Mutating a minibinder against a carboxymuconolactone decarboxylase-like protein

An arginine near the end of a helix marked the binding site on the target, a carboxymuconolactone decarboxylase-like domain-containing protein from Candidatus Midichloriaceae. A lysine and a tyrosine flanked it, and the site continued through a short loop into the next helix. The binder was a 65-residue minibinder. All structures and binding outcomes described here were computed predictions, and none was measured.

Target sequence: MSIQSILNQLPQYAYDIDKSIREIFFQDLQTLEKYQIFGIVLTAGYALKHECLLNYIRPEAKRYLDNNEANACKIAASTISMTSMYHNFKHQINDEKIKQLPSMLSLSNLKSHNIDQKDFSMYCLVSAIINGCKYCMDVHISKLRKHNCSSEIIRDIARIVSVIKAAGDVLEIERMRNYDFVVREESF

Starting binder sequence: VSDDSDLSIEEQAEIARGKILRQAEWAKANGIPDDYDYAKLFDEDDLARFAELGLDPNNPEAYAV

Modelled complex:
């Protein structure tokens, strides 16, 4: 229902995004279960900070996720934003004394998320992709490999994040177009 | 709370059983005692849904496949 509502907002130029959403959500993926897909999508919505997109996602994600899983999506989005910023800072500077210092970040939520560890590592990878942190992506891919996740599972996580990013961008593009017409069509 | 006319009662029950099984599996892996009330791990909406479907969050063995 809420995925169909997103599709209804996609104009004809977004045909490839429409097709990709249909392939992910209206067909059975062999790599991921429905609750895992909606955890990935909800985490992506939080990490993108996209309120309109979240309004479509949250009702359907609530069908599939329990409260701990939905809360873990918020934990992954916020905590990996923090670690991504710090690790990108460290890896972009030349000062070895600063690089050798401990971060002093409080990261207890990465261990006290109250859900399956494999699923949480998927959410963390989603946030790392969106924040563009190579180090954080490699850390969470390594954790997924320790849980015997195939390359196809990891590819589909990135595929879903990419499609959701594009869908959210189309929603914002079309929102801006509407404001342009209102301003231009009114006499000033 | 969703009015889900697009999901059958059996589809809704399958989703709810999956939530109960995943939480029980997490609890076992983390040493939560057998006498702990697993209903406390769910919010009011989930508990209401379990009750509507006749599902017991404290009896996950009934739903294992």
């Amino acid at each position: 229902m809420s995925i169909q509502s997103i599709l209804n907002q996609l104009p004809q130029y977004a045909y490839d995004i429409d097709k990709s959403i249909r392939e992910i959500f209206f067909q059975d993926l062999q790599t991921l279960e429905k609750y895992q897909i909606f955890g990935i999508v909800l985490t992506a919505g939080y990490a993108l900070k996209h309120e309109c997109l979240l309004n479509y996602i949250r009702p359907e994600a609530k069908r599939y996720l329990d409260n701990n899983e939905a809360n873990a999506c918020k934990i992954a989005a916020s905590t990996i934003s923090m670690t991504s910023m710090y690790h990108n800072f460290k890896h972009q500077i030349n000062d070895e004394k600063i690089k050798q210092l401990p971060s002093m970040l409080s990261l207890s939520n990465l261990k006290s998320h109250n859900i399956d560890q494999k699923d949480f590592s998927m959410y963390c990878l989603v946030s790392a992709i969106i924040n563009g942190c190579k180090y954080c992506m490699d850390v969470h891919i390594s954790k997924l490999r320790k849980h015997n996740c195939s390359s196809e599972i990891i590819r589909d996580i990135a595929r879903i994040v990419s499609v959701i990013k594009a869908a959210g961008d189309v929603l914002e593009i079309e929102r801006m177009r509407n404001y342009d017409f209102v301003v231009r069509e009114e006499s000033f | 709370v969703s009015d889900d006319s697009d999901l059958s009662i059996e589809e809704q029950a399958e989703i709810a059983r999956g939530k109960i099984l995943r939480q029980a599996e997490w609890a076992k892996a983390n040493g939560i005692p057998d006498d702990y009330d697993y209903a406390k791990l769910f919010d009011e909406d989930d508990l209401a849904r379990f009750a509507e479907l006749g599902l017991d969050p404290n009896n996950p063995e009934a739903y294992a496949v």

In the starting model, the binder's first helix placed Ile15, Lys19, Arg22 and Trp26 against the target. Its N-terminal loop lay against target Arg63, while Asp43 and Asp46, in and just before its second helix, paired with target Lys62. Each step mutated the working design, meaning the best design up to that point, and was judged against it. All mutations were in the binder.

The first step was Arg22Glu, in the first helix. Arg22 had packed against target Tyr35, hydrogen-bonded to the backbone of Tyr64 and formed a salt bridge with Glu69. With glutamate there, predicted affinity fell sharply, and the mutation was dropped. The variant could not be placed on the target with confidence. Glutamate cannot donate a hydrogen bond to a backbone carbonyl, and it would face Glu69 with a like charge, so it probably turned an attraction into a repulsion.

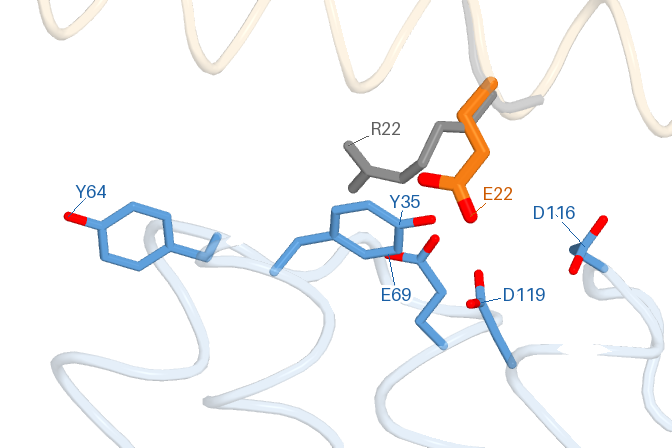
Arg22Glu laid onto the earlier design's pose near target Tyr35, Tyr64 and Glu69, with the old side chain in gray, the new one in orange and target residues in blue. Only one of the repeated predictions is pictured each time, with dashes for its possible hydrogen bonds; the text goes by what most predictions agree on, which may be fewer bonds.

Ser2Pro changed the N-terminal loop, where the serine had only grazed target Arg63. The mutation appeared favorable to predicted binding and entered the working design. Pro2 packed against target Lys62, although binder Asp46 lost its salt bridge to that lysine. The proline ring may have offered a nonpolar surface to the lysine's hydrocarbon stem while also stiffening the end of the chain.

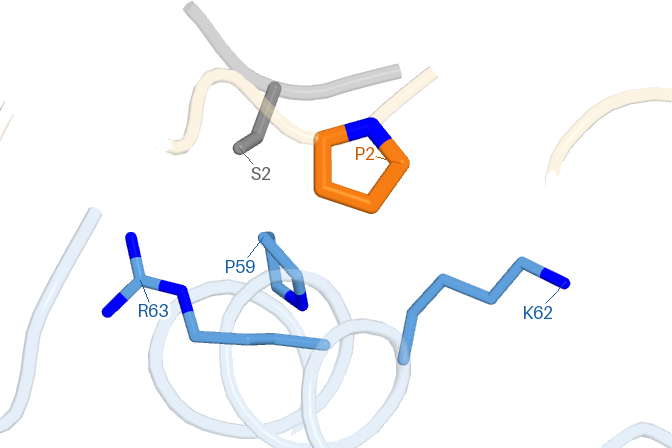
Ser2Pro with target Pro59, Lys62 and Arg63.

Asp45Asn removed a charge from the second helix, at a residue that had made only marginal contact with target Lys62. The variant was predicted to bind about as well as the working design and was not adopted. Asn45 made no lasting contact, and binder Asp43 lost its salt bridge to Lys62. The unchanged outcome suggested that this ion pair contributed little.

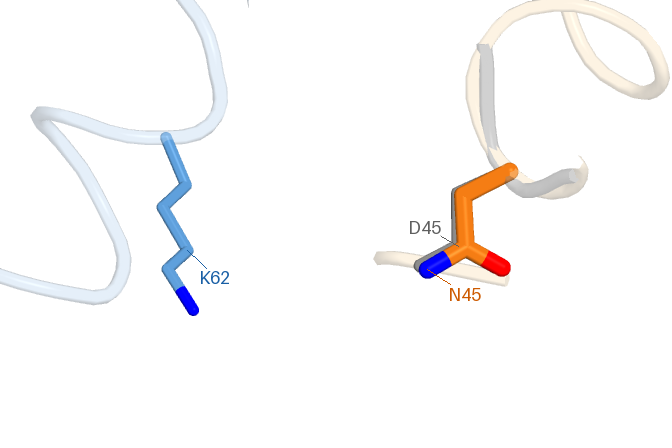
Asp45Asn with target Lys62.

Lys19Leu returned to the first helix. Lys19 had hydrogen-bonded to the backbone of target Lys62, Arg63 and Leu65, and had packed against Tyr64, Leu65 and Asp66. The variant looked like a far worse binder in the prediction and was discarded. No reliable model of the complex emerged. The last turn of a helix exposes carbonyl oxygens that a lysine's ammonium group can cap. Leucine has neither the charge nor the hydrogen-bond donors, and it probably left those oxygens without a partner.

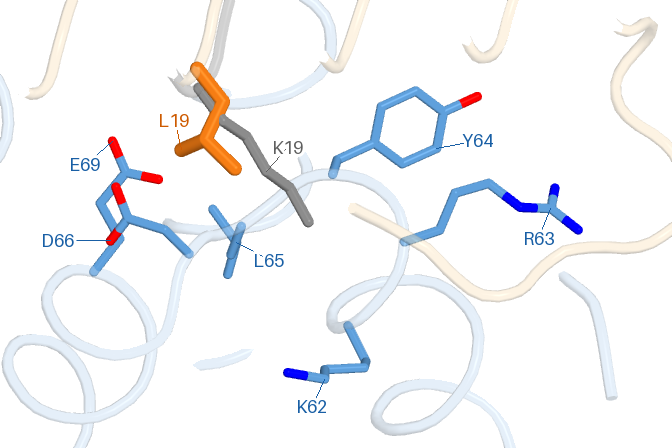
Lys19Leu laid onto the earlier design's pose, with target Lys62 through Asp66 and Glu69.

Asp6Ala altered an N-terminal loop residue that, in the working design, formed a salt bridge with target Arg63. Computed affinity fell, so the aspartate stayed. Ala6 made no stable contact, and binder Asp4 also lost its salt bridge to Arg63. The aspartates seemed to cooperate in holding the arginine, with the removal of Asp6 disturbing its neighbor.

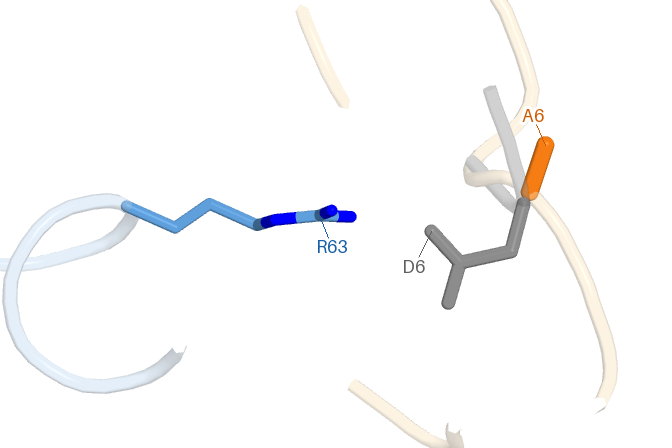
Asp6Ala with target Arg63.

Asp6Gly replaced the same salt-bridging aspartate with the most flexible residue. This mutation appeared unfavorable to modelled binding and was also left out. Gly6 had no consistent contact with the target. Elsewhere, binder Asp46 regained its salt bridge to target Lys62, while binder Lys19 came close to the like charge of that lysine. Alanine and glycine have very different backbone preferences, so the missing carboxylate was the likeliest common cause.

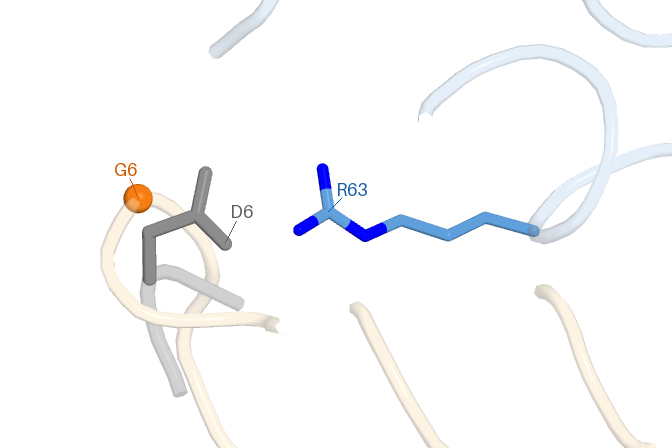
Asp6Gly with target Arg63.

Gln23Arg lengthened a first-helix side chain that had just brushed target Asp66 and Asn68. Compared with the working design, the variant was predicted to bind far better, and it took over that role. Arg23 formed a salt bridge with Asp66, packed against Asn68 and hydrogen-bonded to the backbone of Asn114. Its reach and its broad, charged guanidinium group apparently let it link two target loops that lie far apart in sequence.

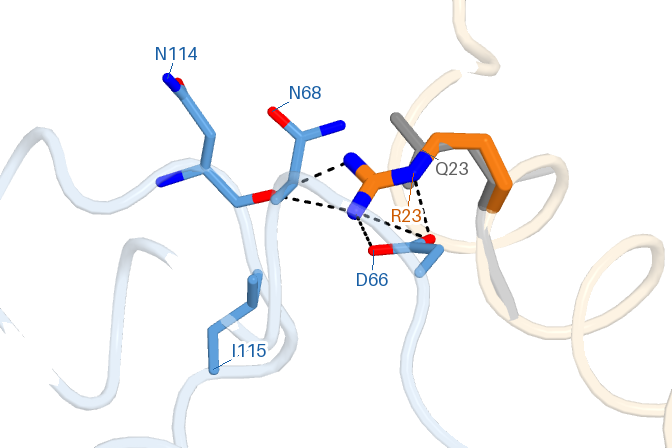
Gln23Arg with target Asp66, Asn68, Asn114 and Ile115.

The next step combined Asp3Glu + Arg22Ser + Asp43Ala. Asp3, in the N-terminal loop, had a backbone hydrogen bond with target Arg63. Arg22 still engaged Tyr35, Tyr64 and Glu69, and Asp43 paired with Lys62 and rested against Asn67. In the model, the variant looked much worse than the working design, and it was rejected. Its position on the target was uncertain. Serine is too short to reproduce the contacts of Arg22, which made that mutation a plausible cause given the glutamate result, but the three changes could not be separated.

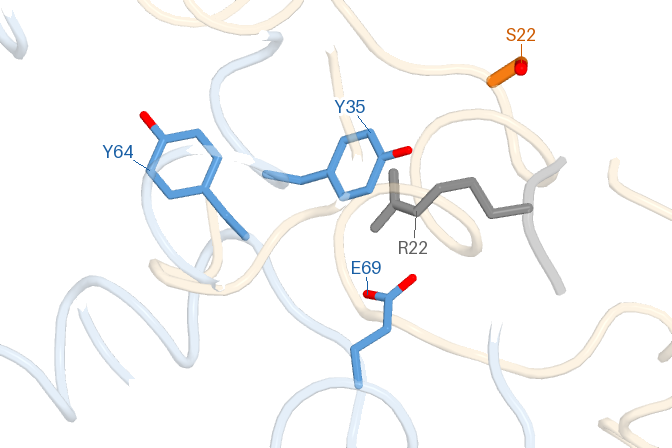
Arg22Ser laid onto the earlier design's pose, with target Tyr35, Tyr64 and Glu69.

Leu7Ile + Glu25Lys + Glu52Ala followed. Leu7, in the N-terminal loop, had packed against target Arg63, whereas Glu25 in the first helix and Glu52 in the second had no regular target contact. With these mutations, predicted affinity rose, and all three were carried forward. Ile7 kept the packing against Arg63, Lys25 came just within reach of target Asp116, and Ala52 stayed clear of the interface. Binder Asp3 lost its backbone hydrogen bond. These contacts did not clearly explain the gain. A less negative binder may have suited the acidic part of the site, but no single mutation could be credited.

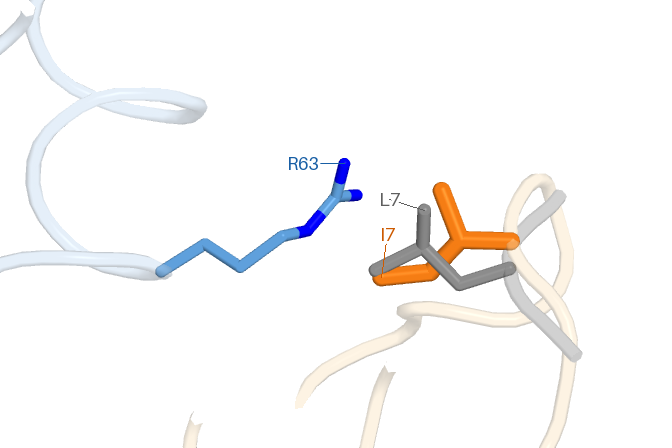
Leu7Ile with target Arg63.

Ile15Tyr + Phe42Ala + Asp45Asn spanned both helices and the loop between them. Ile15 had packed against target Arg63 and Tyr64, Phe42 had lightly touched Asp66 and Asn67, and Asp45 no longer had a persistent contact. The combination appeared strongly unfavorable to predicted binding and was set aside. Tyr15 still lay against Arg63 and Tyr64, Ala42 and Asn45 did not engage the target, and binder Asp43 lost its packing against Asn67. Since Asp45Asn alone had been neutral in an earlier design, suspicion fell on the other two. Tyrosine may have been too bulky, or removing the phenylalanine ring may have loosened the binder's own fold.

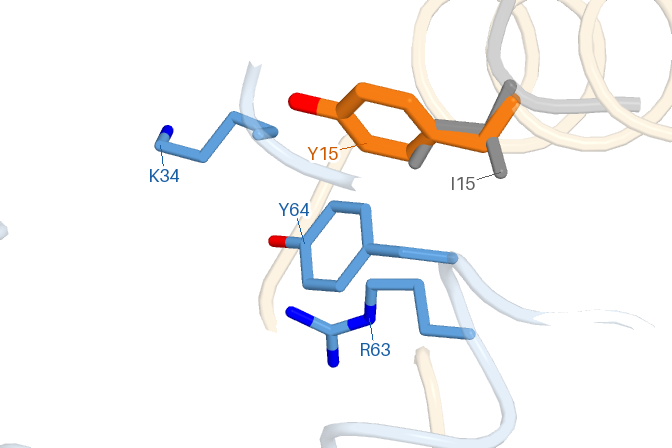
Ile15Tyr with target Lys34, Arg63 and Tyr64.

Arg23His replaced the arginine that contacted target Asp66, Asn68 and Asn114. Against the working design, the variant was computed to bind far worse, and arginine was retained. His23 hydrogen-bonded to Asp66 and packed against Asn68, but the salt bridge and the link to Asn114 were gone. Binder Asp43 gained a salt bridge to target Lys62. Histidine, being shorter and mostly neutral, probably could neither span the two loops nor complement the charge of Asp66.

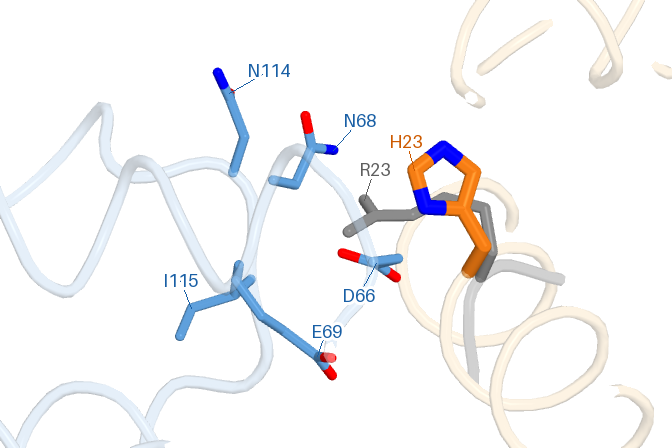
Arg23His with target Asp66, Asn68, Glu69, Asn114 and Ile115.

Lys19Arg kept the positive charge on the residue that capped the target helix and packed against Tyr64, Leu65 and Asp66. The variant looked like a worse binder in the prediction and was not kept. Arg19 preserved the backbone hydrogen bonds to Lys62, Arg63 and Leu65 but packed only against Asp66. Binder Asp4 lost its packing against target Arg63, and binder Asp43 exchanged packing against Asn67 for a hydrogen bond. Hydrogen-bond donors probably explained why arginine fared better than leucine here, while its larger head seemed to fit less snugly than that of lysine.

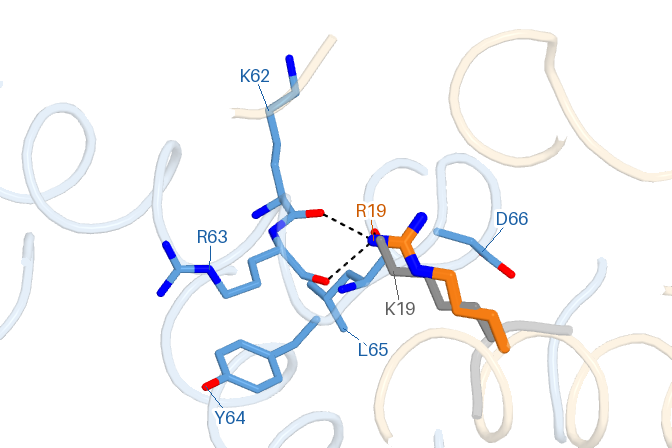
Lys19Arg with target Lys62, Arg63, Tyr64, Leu65 and Asp66.

Arg23Met put a long, uncharged side chain in place of the arginine joining target Asp66, Asn68 and Asn114. Expected affinity fell, and the working design was unchanged. Met23 only packed against Asp66. Together with glutamine and histidine, this suggested that the position needed both reach and positive charge. The contacts did not explain why methionine lost less than histidine.

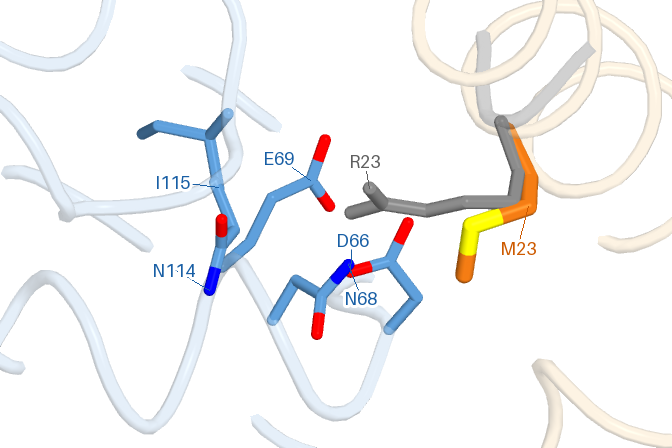
Arg23Met with target Asp66, Asn68, Glu69, Asn114 and Ile115.

Asp45Trp introduced a large aromatic ring at a second-helix position that was not engaging the target. The mutation appeared inconsequential for predicted binding and was not carried forward. Trp45 packed against target Lys62, binder Asp3 recovered its backbone hydrogen bond with Arg63, and binder Asp43 paired with Lys62 again. The added contacts brought no clear benefit, perhaps because they lay at the exposed rim of the interface.

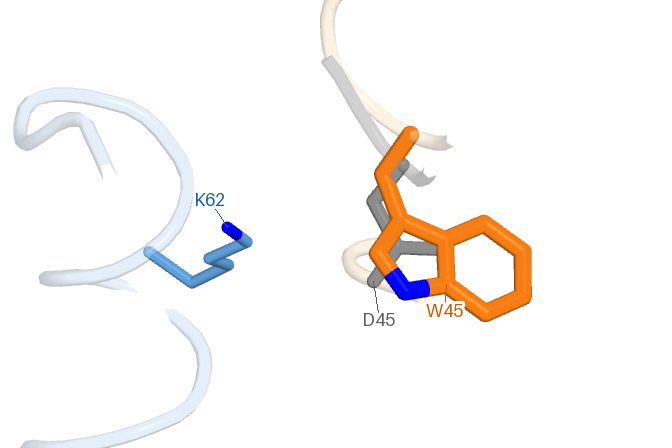
Asp45Trp with target Lys62.

Asp35Ser changed a residue in the loop between the binder's helices that had no sustained contact with the target. The variant was modelled to bind about as well as the working design, which stayed in place. Ser35 was likewise away from the interface, so removing a negative charge at this distance apparently mattered little.

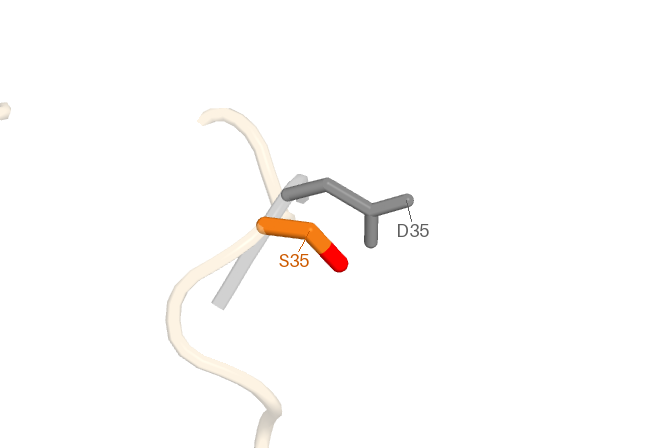
Asp35Ser, with no target residue close enough to be drawn.

Asp3Val + Lys19Arg + Asp46Glu paired the earlier lysine substitution with two peripheral changes. Asp3 had skimmed target Arg63, Lys19 had capped the helix and packed against Tyr64, Leu65 and Asp66, and Asp46 had lain loosely beside Leu65, Asp66 and Asn67. The variant looked like a far worse binder by computation and was rejected. Val3 lost touch with the target, and Glu46 only grazed Asp66. Arg19 behaved as before, with the same shifts at binder Asp4 and Asp43. The drop exceeded that of Lys19Arg alone, so one or both of the other mutations probably added to it, although their slight contacts did not show how.

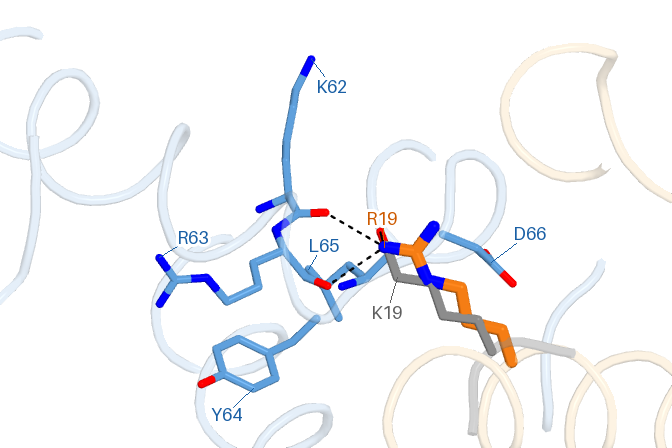
Lys19Arg with target Lys62 through Asp66.

The best design overall carried Ser2Pro + Leu7Ile + Gln23Arg + Glu25Lys + Glu52Ala. It was predicted to bind far better than the starting design, and its interface was modelled with confidence.

Final binder sequence: VPDDSDISIEEQAEIARGKILRRAKWAKANGIPDDYDYAKLFDEDDLARFAALGLDPNNPEAYAV

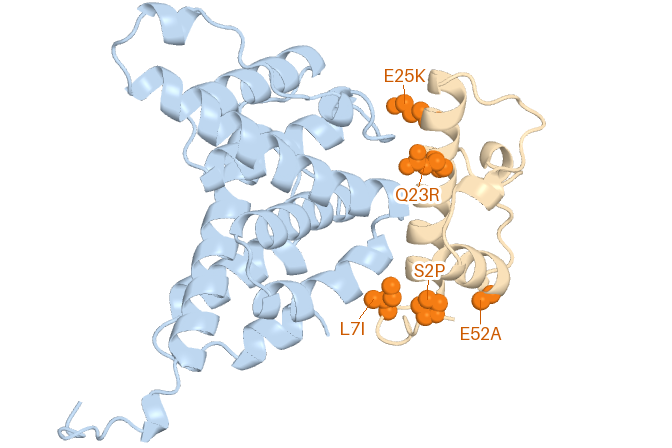
The whole final complex, with the target in pale blue, the binder in pale orange and the side chains that differ from the start as orange spheres.

For this target, the predictions favored a binder helix with three basic residues on its contact face. Lysine at position 19 capped the backbone of target Lys62, Arg63 and Leu65. Arginine at 22 engaged Tyr35, Tyr64 and Glu69, and arginine at 23 linked Asp66 to the backbone of Asn114. Binder Ile15 packed against Arg63 and Tyr64, and Trp26 against Asn114 and Ile115, although neither was tested alone. Around target Arg63, the models favored a carboxylate at binder position 6, accompanied by Asp4 and an aliphatic residue at 7, and they preferred proline to serine at 2, beside Lys62.

The predictions disfavored reversing the charge at position 22, placing uncharged residues at 19 or 23, exchanging Lys19 even for arginine, and removing the acid at 6. Changes at positions 35 and 45 made little difference, even when they added contacts with target Lys62.